# Design review: a nanobody against an ArsR family transcriptional regulator

The surface the nanobody covers is mostly helical, with exposed valines among charged and polar side chains and a short loop at one edge. It belongs to an ArsR family transcriptional regulator from Alphaproteobacteria, possibly shown as one domain. Nothing here is measured: structures and binding outcomes are all computed.

Target: MTDLLNTRMLPGVRWEILRTLHVGGHLGATEAMCQQVVNAAFVGVTAETLRNQFDYLEKRKLIEVQRSELDPWRATLSRHGTDLVEYRVDCEPGIARPALQG

Starting nanobody: QVQLVESGGALVQPGGSLRLSCAASGFIFSNYDMRWYRQAPGKEREWVAGMLPGVPFTSYEDSVKGRFTISRDDARNTVYLQMNSLKPEDTAVYYCNVLIGRLYWGQGTQVTVSS

Co-folded model of the target and the binder:
């Protein structure tokens, strides 16, 4: 899933991941949970794409990822990620955080 | 004019049950995640449970898992916290919140679990 339309959806996928992790508090969520949430809004997001977005978000220091060969990965928001989701810092390019409504 | 009003807090004996309600107004309730937090005296406010709208995703802090259930009624603009098998360590002021460009909090409702 690397076509141009898939690439246009990634900023939205990243936001949905971050929002899901925020709802899960300090426990965050697994990749399987995030995939279910993301697939409610976007069609055809694979486990591979989800893991690539976890890698992306961790490189941006927005999340922390616990990786396993046998079990789904689990992620939690970092402090910076929490600040981004809670609108305490400016949003980075590449993440489709909804604009403030006033 | 976002408003959240918690209710249902009471004094109960250990092992008892309570249902907390959080009535919401000033926003399209069905579009937003809802969360419950609690704050015991002298402690920091801590996350208890959260839920997403429109999908079957709920999450709970470990110490309440299996005892507490978060739910919502979009027709009534209300989120609930059903608390069963209450313990003295559940004593706290309980708050709901919503994130709409910032965090909005209710005033809280006191739950006291004492023999």

Numbering runs sequentially along each chain, with no antibody scheme, and every swap is in the binder. At the start, the binder's CDR1 meets target R19, H22 and V23, while CDR2 covers a largely nonpolar patch including target V23, M33 and V37. CDR3 reaches target V85 and E86, and binder framework residue W47 lies along target G24 to L27.

Step 1. The swaps are G to D at position 50, S to P at 59 and L to V at 103. The old residues graze target V23, graze G24 and rest on E86, respectively. The predicted outcome is a large loss of affinity against the starting design, which stays. No reliable complex emerges, though burying a charge beside target V23 could be costly.

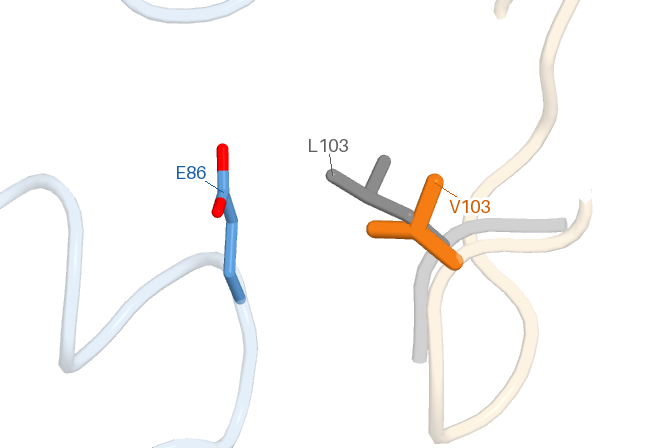
L to V at position 103 near target E86, laid onto the earlier pose, with the old side chain gray, the new one orange and the target blue. Throughout, dashed lines are the polar contacts of just the one model drawn; the text counts only contacts that most of the models share.

Step 2. The swaps are I to T at position 28, F to V at 29 and I to V at 100. Only binder I100 reaches the target, brushing Q101. Predicted binding improves, and this becomes the best design so far. None of the new residues holds a steady contact. Binder L52 gains target T20 and binder F57 loses target A29, but these shifts do not clearly explain the gain.

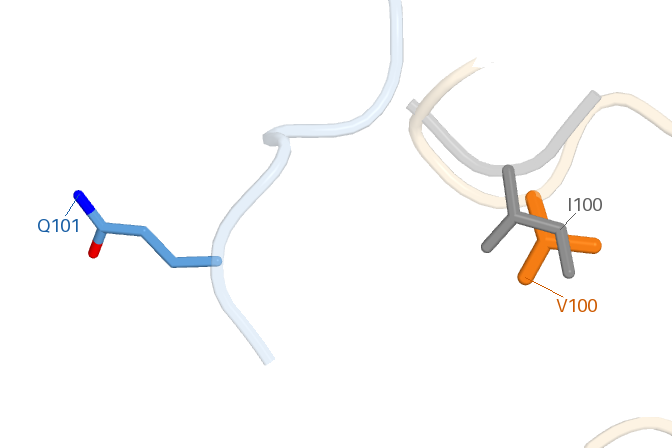
I to V at position 100, with target Q101.

Step 3. The swaps are R to L at position 35, S to D at 59 and R to W at 102. Binder R35 hydrogen-bonds to target H22, S59 skims target G24, and R102 has no lasting partner. With these in the sequence, affinity is expected to be much lower, so step 2 stands. The binder cannot be placed with confidence. Leucine's inability to make that side-chain hydrogen bond may contribute.

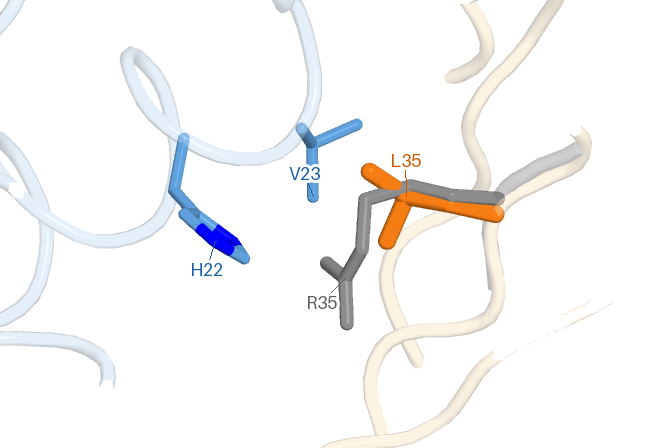
R to L at position 35, with target H22 and V23.

Step 4. The swaps are G to Y at position 50, M to V at 51 and R to W at 102. Binder G50 and M51 lightly touch target V23, while R102 has no steady contact. This is likely a far poorer binder than the best design so far and is dropped. The complex is uncertain, but a ring may not fit where glycine sat.

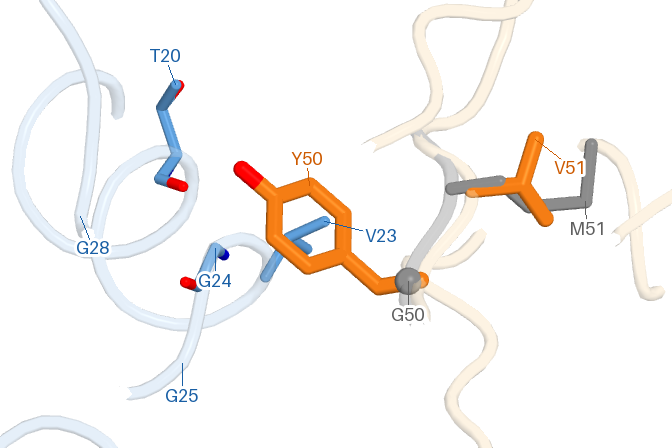
G to Y at position 50 and M to V at 51, laid onto the earlier pose near target V23 and G24.

Step 5. The swaps are G to N at position 50, S to F at 59 and R to Y at 102. Binder G50 and S59 graze target V23 and G24, and R102 has no regular partner. The prediction is a large loss of affinity, and step 2 remains. No dependable pose results. Added bulk may keep the binder from lying close to the helix.

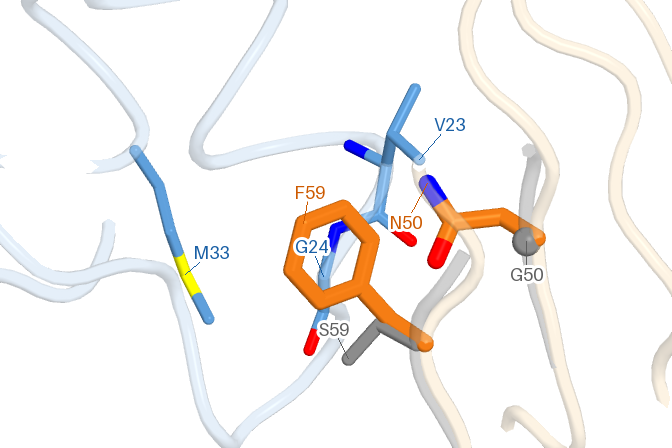
S to F at position 59 and G to N at 50, laid onto the earlier pose near target V23, G24 and M33.

Step 6. The swaps are D to R at position 33, F to Y at 57 and L to Y at 99. Binder D33 forms a salt bridge with target R19 and touches V23, F57 covers target V23 and M33, and L99 lies against target V85, E86 and Y87. Modelled binding suffers badly, and the swaps are discarded. The placement is unresolved, but facing target R19 with another positive charge is a plausible cause.

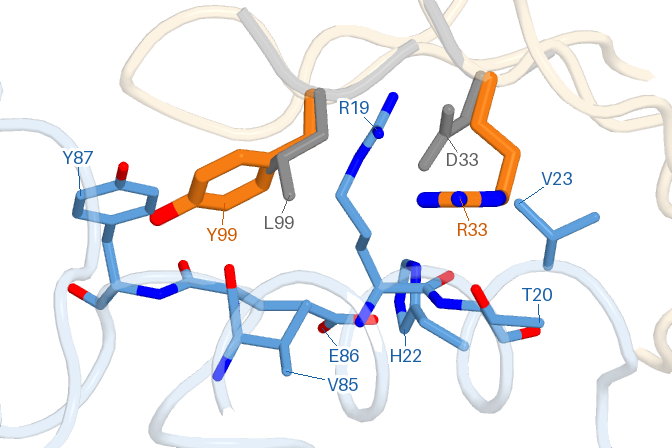
D to R at position 33 and L to Y at 99, laid onto the earlier pose near target R19, V85, E86 and Y87.

Step 7. The swaps are G to R at position 50, L to I at 52 and L to Y at 103. Binder G50 skims target V23, L52 sits on target T20, V23 and V37, and L103 meets target E86. Once these are in, predicted affinity is far lower, leaving step 2 in place. There is no trustworthy complex to inspect, though crowding at position 50 is again a suspect.

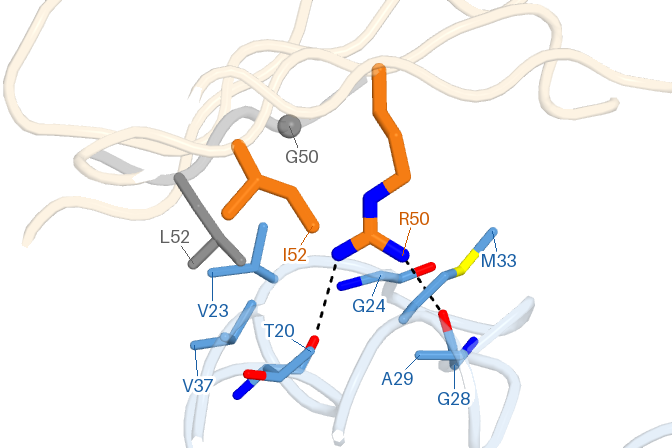
L to I at position 52 and G to R at 50, with target T20, V23 and V37.

Step 8. The swaps are R to Y at position 35, F to Q at 57 and L to S at 99. The old residues bond to target H22, cover V23 and M33, and lean on V85 to Y87, respectively. The variant likely binds far more weakly than the best design so far and is set aside. Its pose is in doubt. Trading two hydrophobic side chains for polar ones probably leaves nonpolar target surface poorly covered.

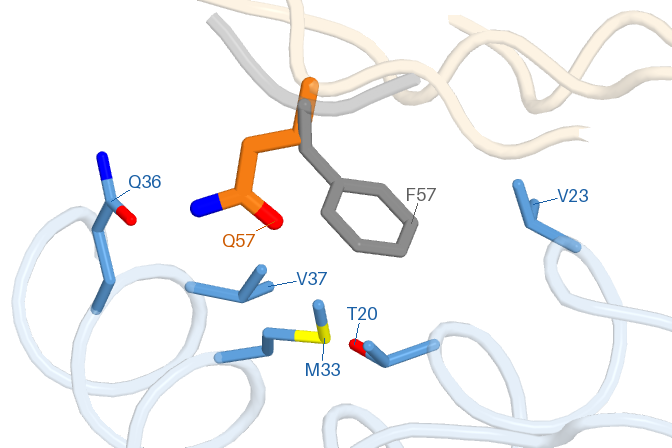
F to Q at position 57, laid onto the earlier pose near target V23, M33 and V37.

Step 9. The swaps are L to Y at position 52, G to E at 101 and L to F at 103. Binder L52 touches target T20, V23 and V37, G101 grazes target Y87 and L100, and L103 rests on target E86. The predicted outcome is a loss of affinity, so step 2 stays. Binder Y52 keeps the leucine's partners and hydrogen-bonds to the target T20 backbone, E101 meets target Q101, and F103 adds target H22 and V85. Binder L99 loses target V85, however, so the new contacts may come at the expense of a better fit.

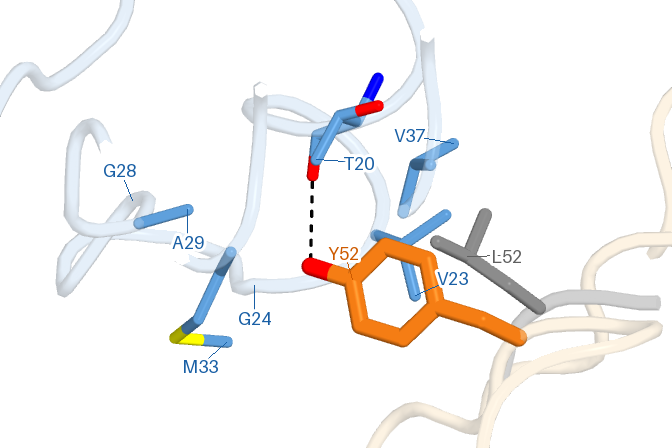
L to Y at position 52, with target T20, V23 and V37.

Step 10. The swaps are P to S at position 56, G to R at 101 and L to N at 103. The old residues brush target Q36, skim Y87 and L100, and lie on E86, respectively. Predicted binding suffers, and nothing is carried forward. Binder S56 has no steady contact, R101 leans on target L100, and N103 hydrogen-bonds to target E86. Binder W47 gains target V23 while L52 loses target T20. An exposed hydrogen bond competes with water and may not repay the lost leucine packing.

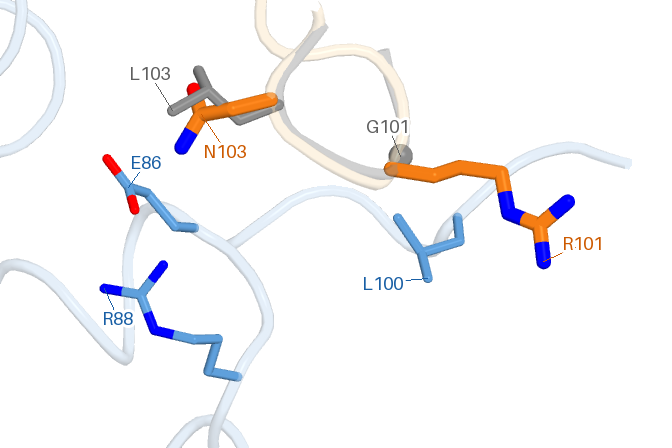
G to R at position 101 and L to N at 103 near target E86, R88 and L100, with the old binder laid onto the new pose.

Step 11. The swaps are R to Y at position 35, G to M at 50 and S to L at 59. Binder R35 bonds to target H22, while G50 and S59 just reach target V23 and G24. With these in place, computed affinity is much lower, and step 2 holds. No convincing complex forms. Even hydrophobic side chains may lack room here, although losing the arginine could also be responsible.

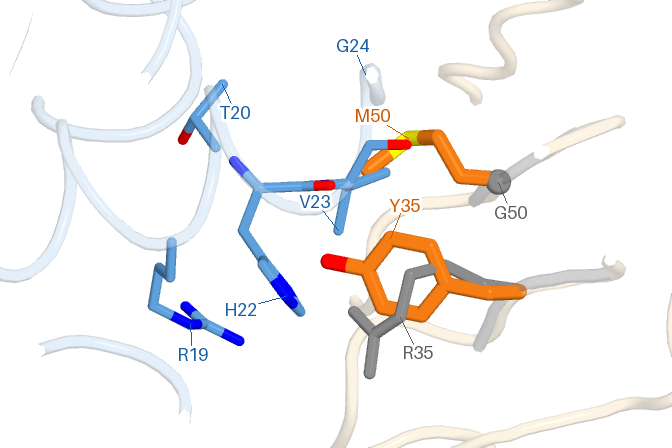
R to Y at position 35 and G to M at 50, laid onto the earlier pose near target H22, V23 and G24.

Step 12. The swaps are G to M at position 50, P to N at 56 and G to Q at 101. The old residues make only glancing contact, with target V23, with Q36, and with Y87 and L100. This is likely a much poorer binder than the best design so far and is not kept. The pose is unreliable. Replacing glycine and proline may disturb loop shape as well as fit.

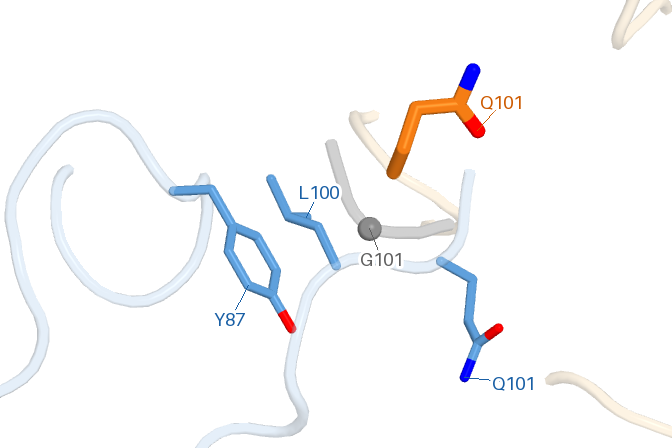
G to Q at position 101, with target Y87, L100 and Q101.

Step 13. The swaps are F to H at position 57, S to G at 59 and G to F at 101. Binder F57 covers target V23 and M33, S59 brushes target G24, and G101 skims target Y87 and L100. A large loss of affinity is predicted, so step 2 continues. The binder finds no clear placement. Histidine keeps a ring but may be too polar for this patch.

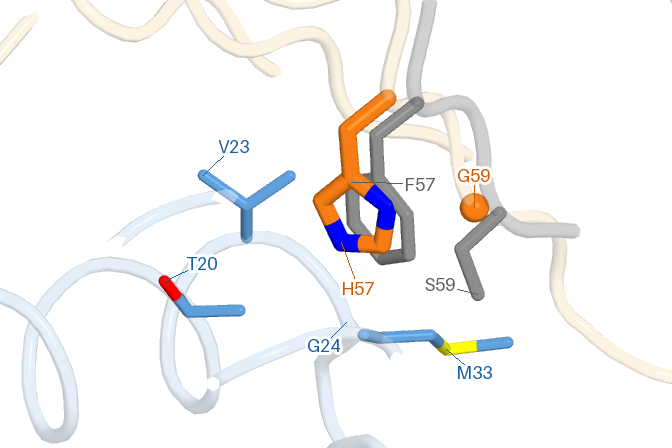
F to H at position 57 and S to G at 59, with target V23, G24 and M33.

Step 14. The swaps are V back to F at position 29, N to R at 31 and P to S at 53. Only binder P53 reaches the target, grazing R19. Predicted binding improves greatly, making this the best design so far. Binder F29 and R31 have no steady contact, and S53 still only grazes target R19. Yet binder D33 now packs against target R19, and V55 against target V37. The loops may settle into a better fit, though no single swap can be credited.

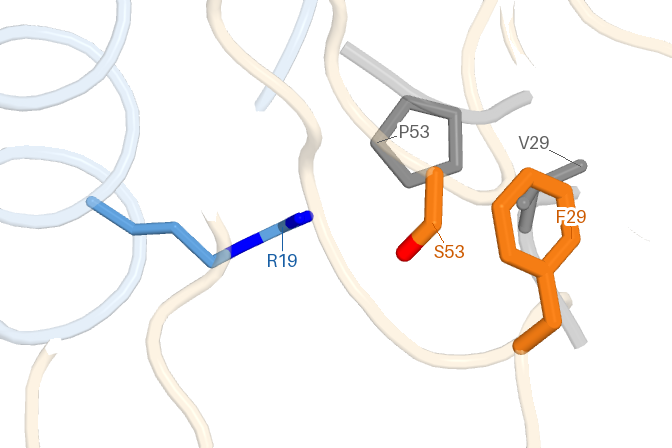
P to S at position 53 and V to F at 29, with target R19.

Step 15. The swaps are D to R at position 33, R to Y at 35 and G to S at 101. Binder D33 pairs with target R19. Binder R35 bonds to the side chain and backbone of target H22 and pairs with E86, while G101 skims target E86, Y87 and L100. With these swaps, expected affinity is far lower, and step 14 stays. Binder R33 still touches target R19 and V23, Y35 keeps a hydrogen bond to target H22, and S101 brushes target L100. The salt bridges are gone, however, a likely cause of the drop. Binder V55, L99 and L103 also lose target V37, V85 and E86, respectively.

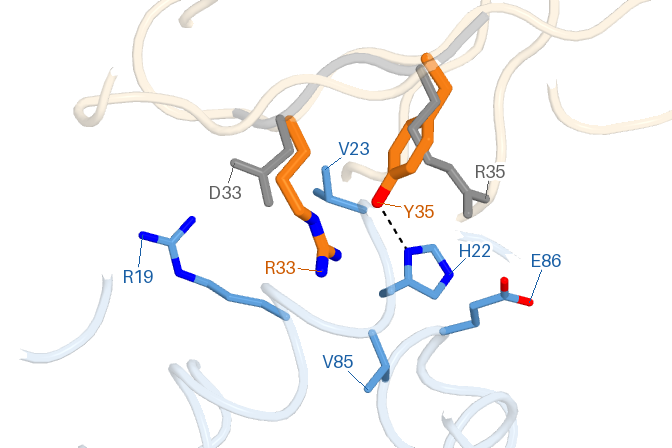
R to Y at position 35 and D to R at 33, with target R19, H22, V23 and E86.

Step 16. The swaps are G to S at position 50, F to I at 57 and L to F at 103. Binder G50 grazes target V23, F57 spans target T20, V23, M33 and V37, and L103 meets target E86. The variant is likely a far poorer binder than the best design so far and is dropped. Binder S50 hydrogen-bonds to the target V23 backbone, I57 touches only target Q36 and V37, F103 adds target H22, and S53 bonds to target R19. Binder W47 and R35 lose their bonds to the backbone of target V23 and H22, respectively. Even serine may disrupt this close fit, and isoleucine covers less of the patch.

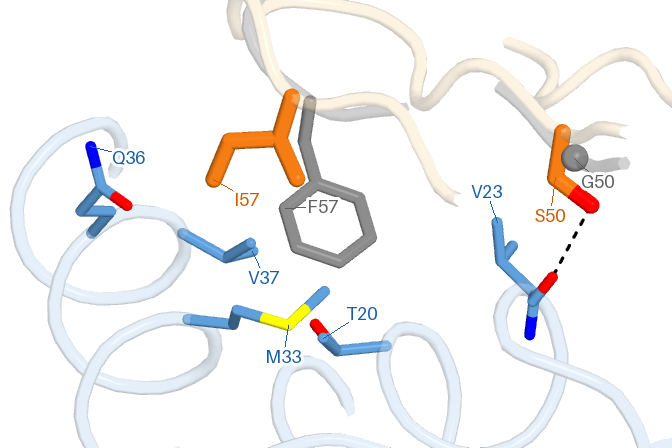
F to I at position 57 and G to S at 50, with target T20, V23, M33, Q36 and V37.

The best design overall comes from step 14, with a confidently modelled interface and much stronger predicted binding than the start. It carries T28, R31, S53 and V100.

Final nanobody: QVQLVESGGALVQPGGSLRLSCAASGFTFSRYDMRWYRQAPGKEREWVAGMLSGVPFTSYEDSVKGRFTISRDDARNTVYLQMNSLKPEDTAVYYCNVLVGRLYWGQGTQVTVSS

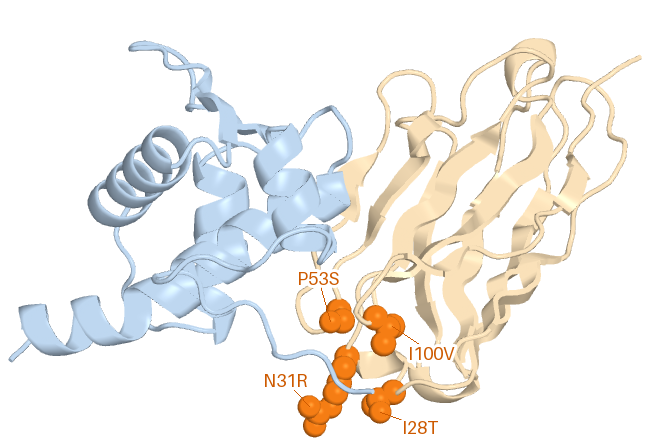
The whole final complex, with the target pale blue, the binder pale orange and side chains that differ from the start as orange spheres.

The predictions favor a close, largely hydrophobic fit around target V23, flanked by matched charges. That means an acid at binder position 33 for target R19, and arginine at 35 for target H22 and E86. Binder W47 bonds to the target V23 backbone and lines the adjoining loop. Binder L52, V55 and F57 supply nonpolar cover across target V23, M33, V37 and A40, while binder leucines 99 and 103 cover the target V85 and E86 region.

The predictions also favor keeping binder G50, S59 and G101, since every variant replacing one fares worse despite their light contacts. They argue against reversing the charge at 33, removing the arginine at 35, putting a smaller or more polar residue at 57, or adding contacts that displace existing ones. Both predicted gains come from swaps at positions with little or no target contact. Because swaps always arrive in groups, each single-position preference remains an inference.